# Swapping side chains on a minibinder for a DUF1854 protein

The starting design was a helical, 70-residue minibinder against a DUF1854 domain-containing protein from Sulfuriferula.

Target: MLDIIQNAKAQWCYTDSEGQQHVDVVAVRAFPLSAPEQGVSIVSSAGHELQWIEDLAHLDNASQMTLATLLAQREFMPEILSINTVSSYATPSVWAVMTDKGETEFTLKGEEDIRRLTHTRLLIADSNGLQFVINDIEKLDHASRRRLDRFL

Starting binder: SEIEKAVSDYLKTGDKKEFAKKMHELVKKAFKEGDKELKKEIATKFSQALIEKGEEASAPNLLFILNAFN

The binder's helix 4 laid Phe64 and Ile65 across target strands bearing Val28 and Val43. Helix 2 reached the target's Trp52 and nearby acidic residues, while several binder side chains gathered around Phe31 on a target loop. All structures and binding outcomes here were computed, not measured.

Each round began from the incumbent, the best design so far.

## Round 1: S47T, L62F and A68S

Ser47 in helix 3 and Leu62 in helix 4 had no steady contacts. Ala68 touched target Val43 and shared a backbone hydrogen bond with target Glu49. In this variant, the predicted interaction was strengthened, and all three swaps carried forward.

Phe62 reached target Ala30 and Phe31, Ser68 added target His48, and Thr47 stayed off the interface. The new aromatic packing may have helped, though no swap was tested alone.

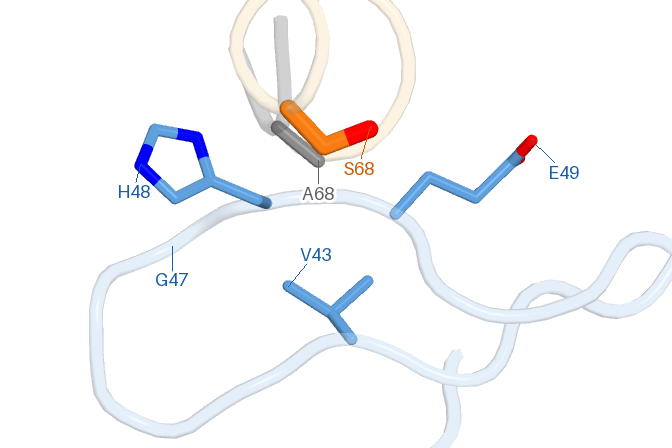
A68S beside target Val43, His48 and Glu49, with the old side chain gray, the new one orange and target residues blue. The close-ups each come from a single predicted structure, whose polar contacts are dashed; the text counts only contacts that most of the models share.

## Round 2: S58I

Ser58 in helix 4 touched target Phe31 and hydrogen-bonded to the backbone of target Ala30. The variant was predicted to be strongly affinity-lowering. No reliable pose emerged, perhaps because branched isoleucine needs more room and lacks serine's hydroxyl.

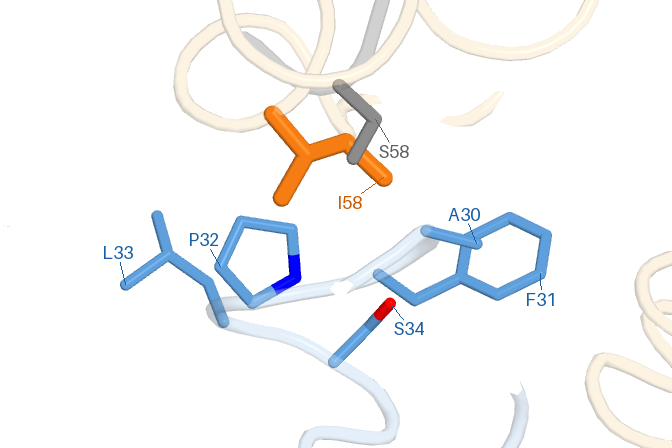
S58I beside target Ala30 through Ser34.

## Round 3: Y10Q and L63M

Tyr10 in helix 1 grazed target Phe31, and Leu63 in helix 4 grazed target Arg115. Under these swaps, the modelled interaction was heavily disfavoured, with no dependable placement. Such faint contacts do not explain the loss.

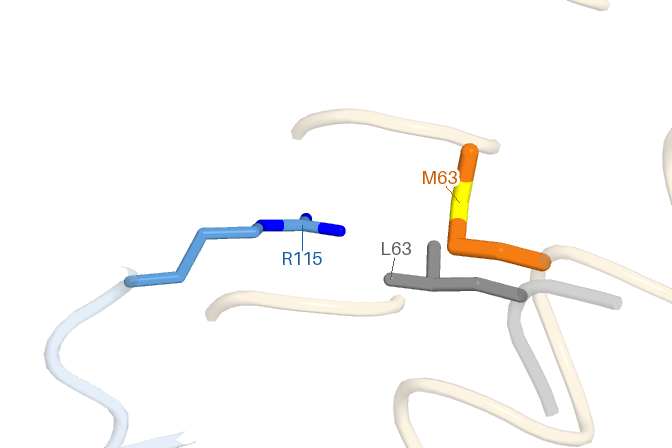
L63M near target Arg115.

## Round 4: E55K, N61D and L63F

In helix 4, Glu55 hydrogen-bonded to target Ser34 and Asn61 to the backbone of target Arg29, while Leu63 skimmed target Arg115. This interface was predicted to bind far worse, and its pose was uncertain. Changing the charge of two hydrogen-bonding residues plausibly contributed.

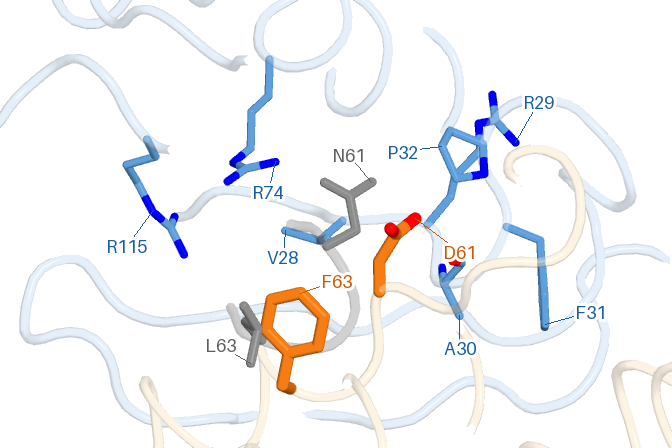
N61D and L63F, overlaid on the earlier pose, near target Val28, Arg29 and Arg115.

## Round 5: E55R, A57E and F64L

Glu55 bonded to target Ser34, Ala57 brushed target Pro32 and Leu33, and Phe64 covered target Val26, Val28, Val43 and Arg74. In this variant, the computed interaction was greatly weakened, leaving no convincing pose. Leucine may have underfilled the valine patch, but its effect was not isolated.

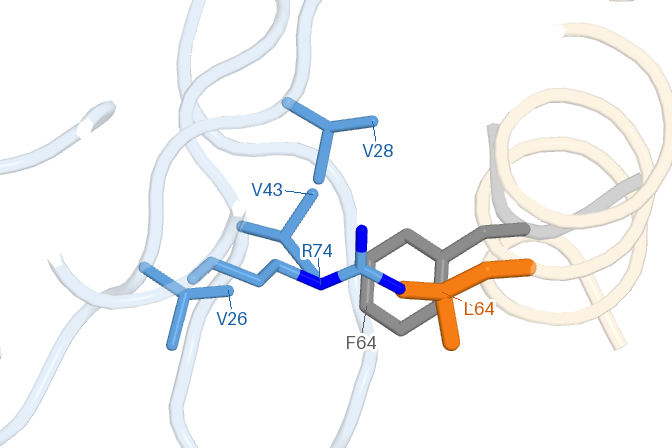
F64L, overlaid on the earlier pose, against target Val26, Val28, Val43 and Arg74.

## Round 6: Y10W and N70L

Tyr10 lightly touched target Phe31, and the binder's terminal Asn70 hydrogen-bonded to target His48. The pair was predicted to be affinity-lowering. Trp10 settled against that phenylalanine, but Leu70 hardly reached the histidine, so the lost bond may have outweighed the added packing.

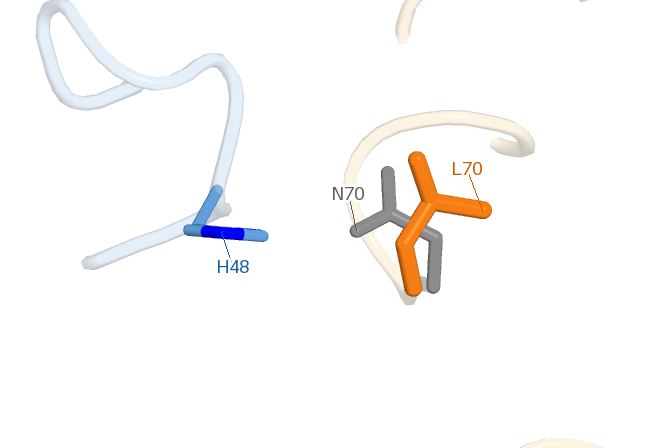
N70L near target His48, with the old binder overlaid on the new pose.

## Round 7: A57E

Ala57 in helix 4 only brushed target Pro32 and Leu33. Under A57E alone, the modelled interaction was favoured, giving a new incumbent.

Glu57 rested against target Leu33 and formed a salt bridge with target Arg121. Its greater reach and negative charge probably suited that spot. This also suggested that round 5's loss involved the accompanying swaps.

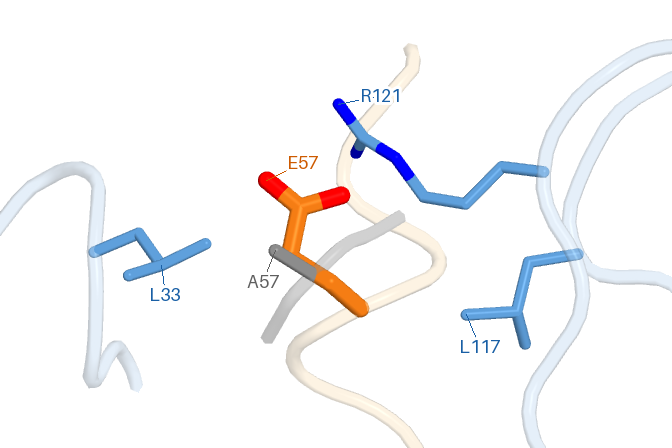
A57E among target Leu33, Leu117 and Arg121.

## Round 8: K21R and N61D

Lys21 in helix 2 lay against target Glu54. Asn61 touched target Val28 and bonded to the backbone of target Arg29. This interface was expected to bind far worse, and no trustworthy pose appeared. Since K21R preserves charge, suspicion fell on aspartate, which lacks asparagine's hydrogen-bond-donating amide.

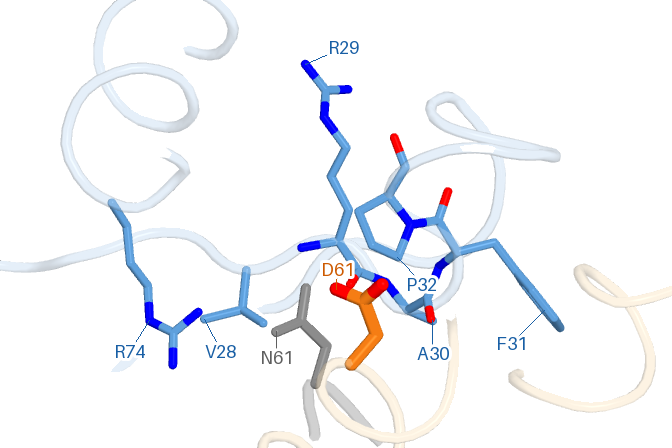
N61D, overlaid on the earlier pose, beside target Val28 and Arg29.

## Round 9: K16Y and N61M

Lys16 in helix 2 contacted target Phe31, Ser34 and Ala35, while Asn61 held the backbone of target Arg29. The variant was computed to be sharply affinity-lowering and could not be placed reliably. Losing the amide again offered an explanation, though the bulky tyrosine could also have interfered.

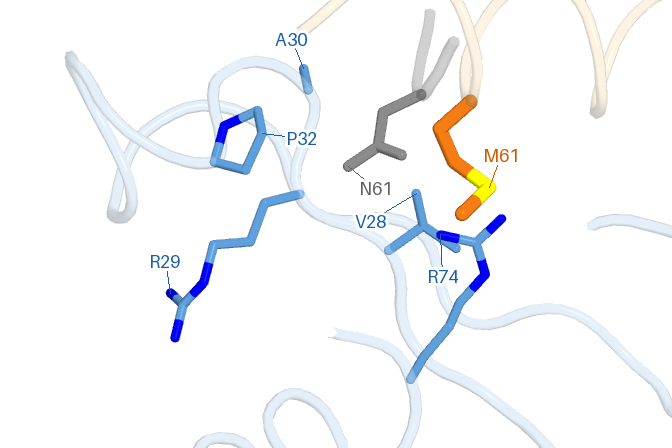
N61M, overlaid on the earlier pose, near target Val28, Arg29 and Pro32.

## Round 10: S58M

Ser58 sat against target Phe31. Under S58M, the predicted interaction was strongly disfavoured, without a settled pose. Flexible methionine thus fared like isoleucine, suggesting little room beside this target loop.

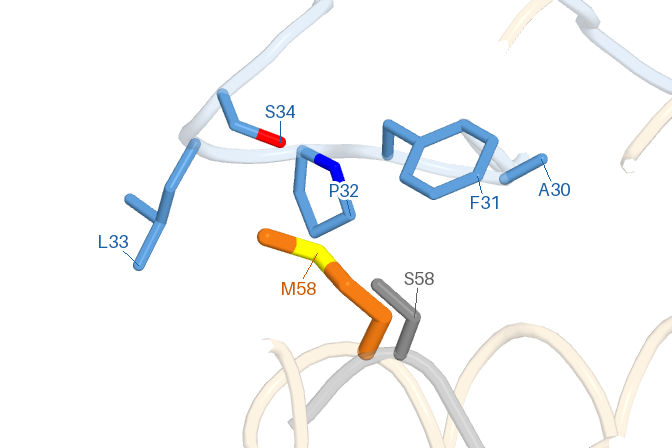
S58M beside target Ala30 through Ser34.

## Round 11: N70Y

Asn70 hydrogen-bonded to target His48. With tyrosine there, the interface was predicted to bind worse. Yet Tyr70 kept a bond to that histidine, added one to the backbone of target Ala46 and touched target Gly47. The contacts left this decline unexplained.

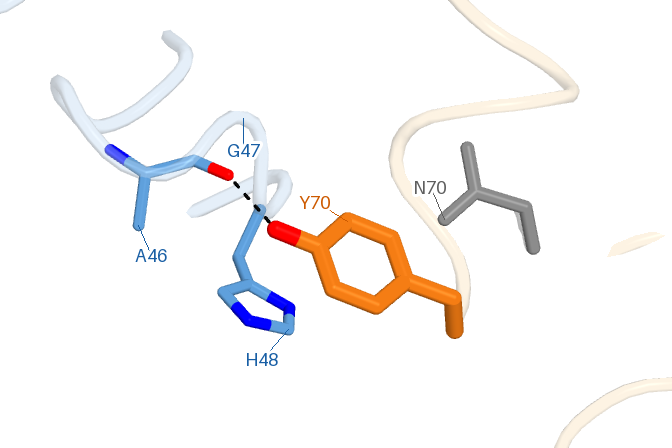
N70Y beside target Ala46, Gly47 and His48.

## Round 12: L66M and S68A

In helix 4, Leu66 had no lasting target contact, while Ser68 met target Val43, His48 and Glu49. In this variant, the modelled interaction was strengthened, and both swaps joined the incumbent.

Ala68 kept the same partners and backbone bond, and Met66 remained off the interface. The contacts did not account for the gain, although alanine's preference for helices might have helped.

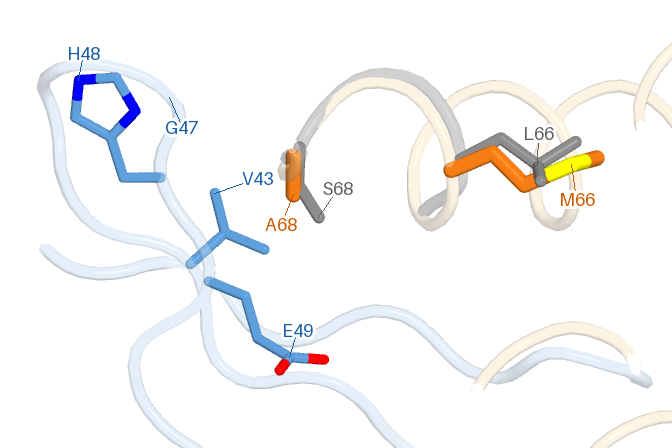
S68A and L66M with target Val43, His48 and Glu49, the old binder overlaid on the new pose.

## Round 13: K21Y, P60E and A68Y

Lys21 touched target Glu54, Pro60 in helix 4 met target Leu117 and Leu123, and Ala68 held the backbone of target Glu49. The variant was predicted to be severely affinity-lowering.

Neither tyrosine found a steady partner, and Glu60 merely grazed target Leu117 and Arg121. Placing charge beside leucines and losing the backbone bond were both plausible costs.

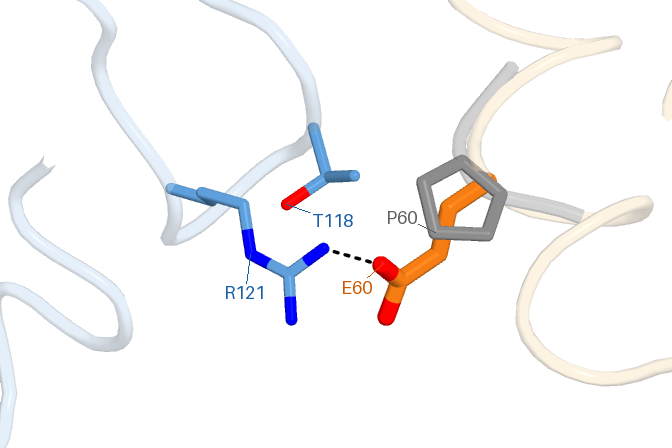
P60E near target Thr118 and Arg121, with the old binder overlaid on the new pose.

## Round 14: A68H and F69N

Ala68 nestled against target Val43, His48 and Glu49, and Phe69 in the binder's tail touched the same glutamate. Under these swaps, the computed interaction was disfavoured.

His68 kept the backbone bond and Asn69 gained a hydrogen bond to target Glu49, but Phe64 lost target Val26. A larger residue at 68 may have nudged the helix away from its hydrophobic seat.

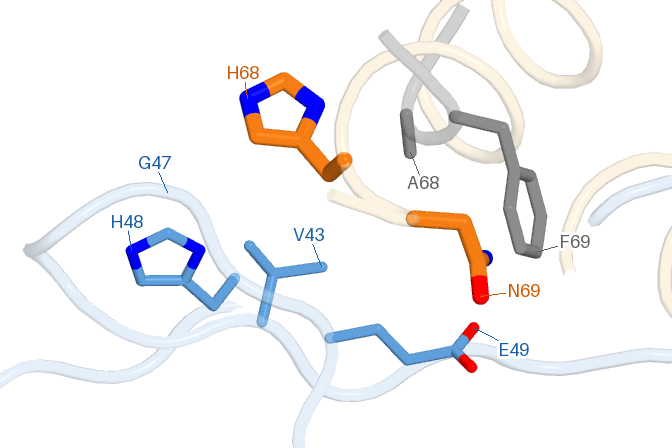
A68H and F69N beside target Val43, Gly47, His48 and Glu49.

## Round 15: E57R and N70L

Glu57 touched target Leu33, its salt bridge absent from this incumbent's model. Asn70 hydrogen-bonded to target Gly47 and His48. The new interface was predicted to bind far worse.

Arg57 retained the leucine contact, while Leu70 bonded only to the histidine, through its own backbone. Repulsion from target Arg121 may have compounded the loss of the amide.

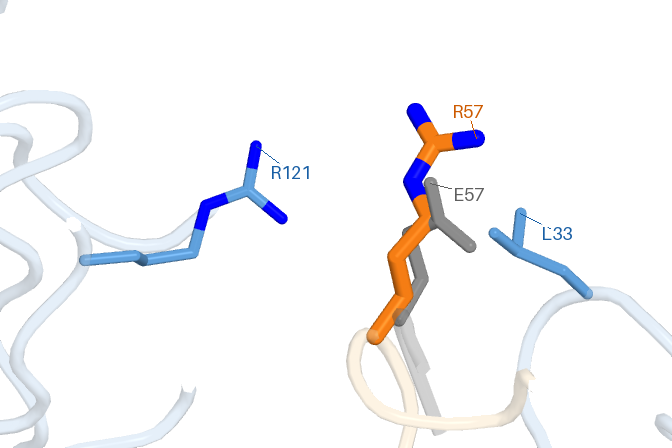
E57R near target Leu33 and Arg121.

## Round 16: K17F, K21E and I65V

Lys17 in helix 2 formed a salt bridge with target Asp55, and Lys21 touched target Glu54. Ile65 fitted among target Val28, Ala30, Ser41 and Trp52. In this variant, the predicted interaction was greatly weakened, with no credible pose. Poorer charge pairing and valine's shorter reach could both have mattered.

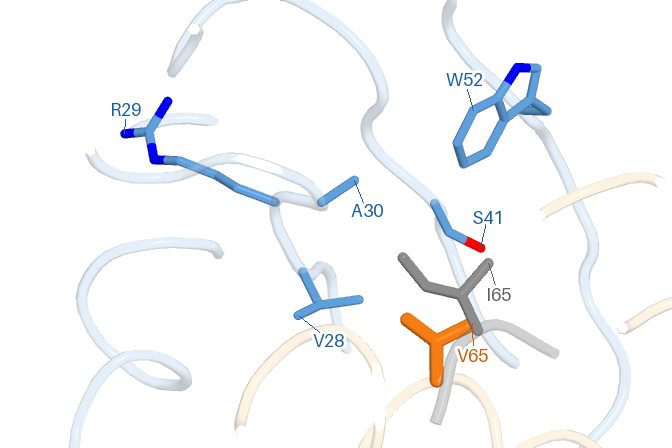
I65V among target Val28, Ala30, Ser41 and Trp52.

## Round 17: K16S, H24E and N67E

Lys16 lay along the target's Phe31 loop. His24 in helix 2 bonded to target Glu49 and touched target Trp52, while Asn67 in helix 4 skimmed target Gly47 and Arg115. The variant was modelled as strongly affinity-lowering, and its placement was unresolved. Glu24 would have faced another glutamate, one possible cause among the three swaps.

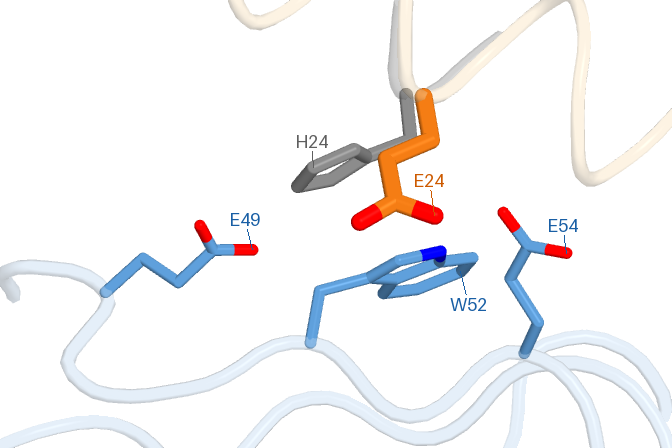
H24E, overlaid on the earlier pose, near target Glu49, Trp52 and Glu54.

## The resulting design

The round 12 incumbent was best overall, carrying S47T, A57E, L62F and L66M, with position 68 back at alanine. It was predicted to bind far better than the start, through a confidently modelled interface.

Final binder: SEIEKAVSDYLKTGDKKEFAKKMHELVKKAFKEGDKELKKEIATKFTQALIEKGEEESAPNFLFIMNAFN

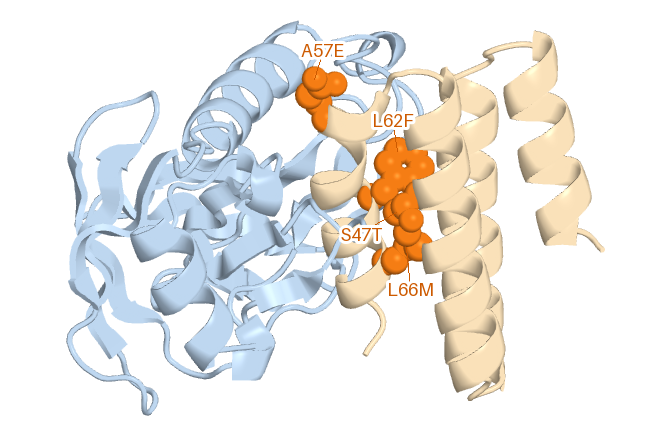
The final complex, with the target pale blue, the binder pale orange and side chains that differ from the start as orange spheres.

## What this target wants

The predictions favour a hydrophobic face on helix 4: Pro60 against target Leu117 and Leu123, Phe62 against target Phe31, and Phe64 and Ile65 over the target's valine-rich strands. They favour small residues at 58 and 68, where the binder approaches the target's backbone.

Around that core, they favour matched polar groups: Asn61 at the backbone of target Arg29, Glu57 near target Leu33 and Arg121, and Asn70 at target His48. On helix 2, Lys17, Lys21 and His24 suit the target's acidic patch. Only positions 57, 58 and 70 were changed alone, so the other preferences are less certain.

The predictions argue against bulk at 58 or 68, replacing the amides at 61 or 70, and putting acidic side chains opposite the target's glutamates.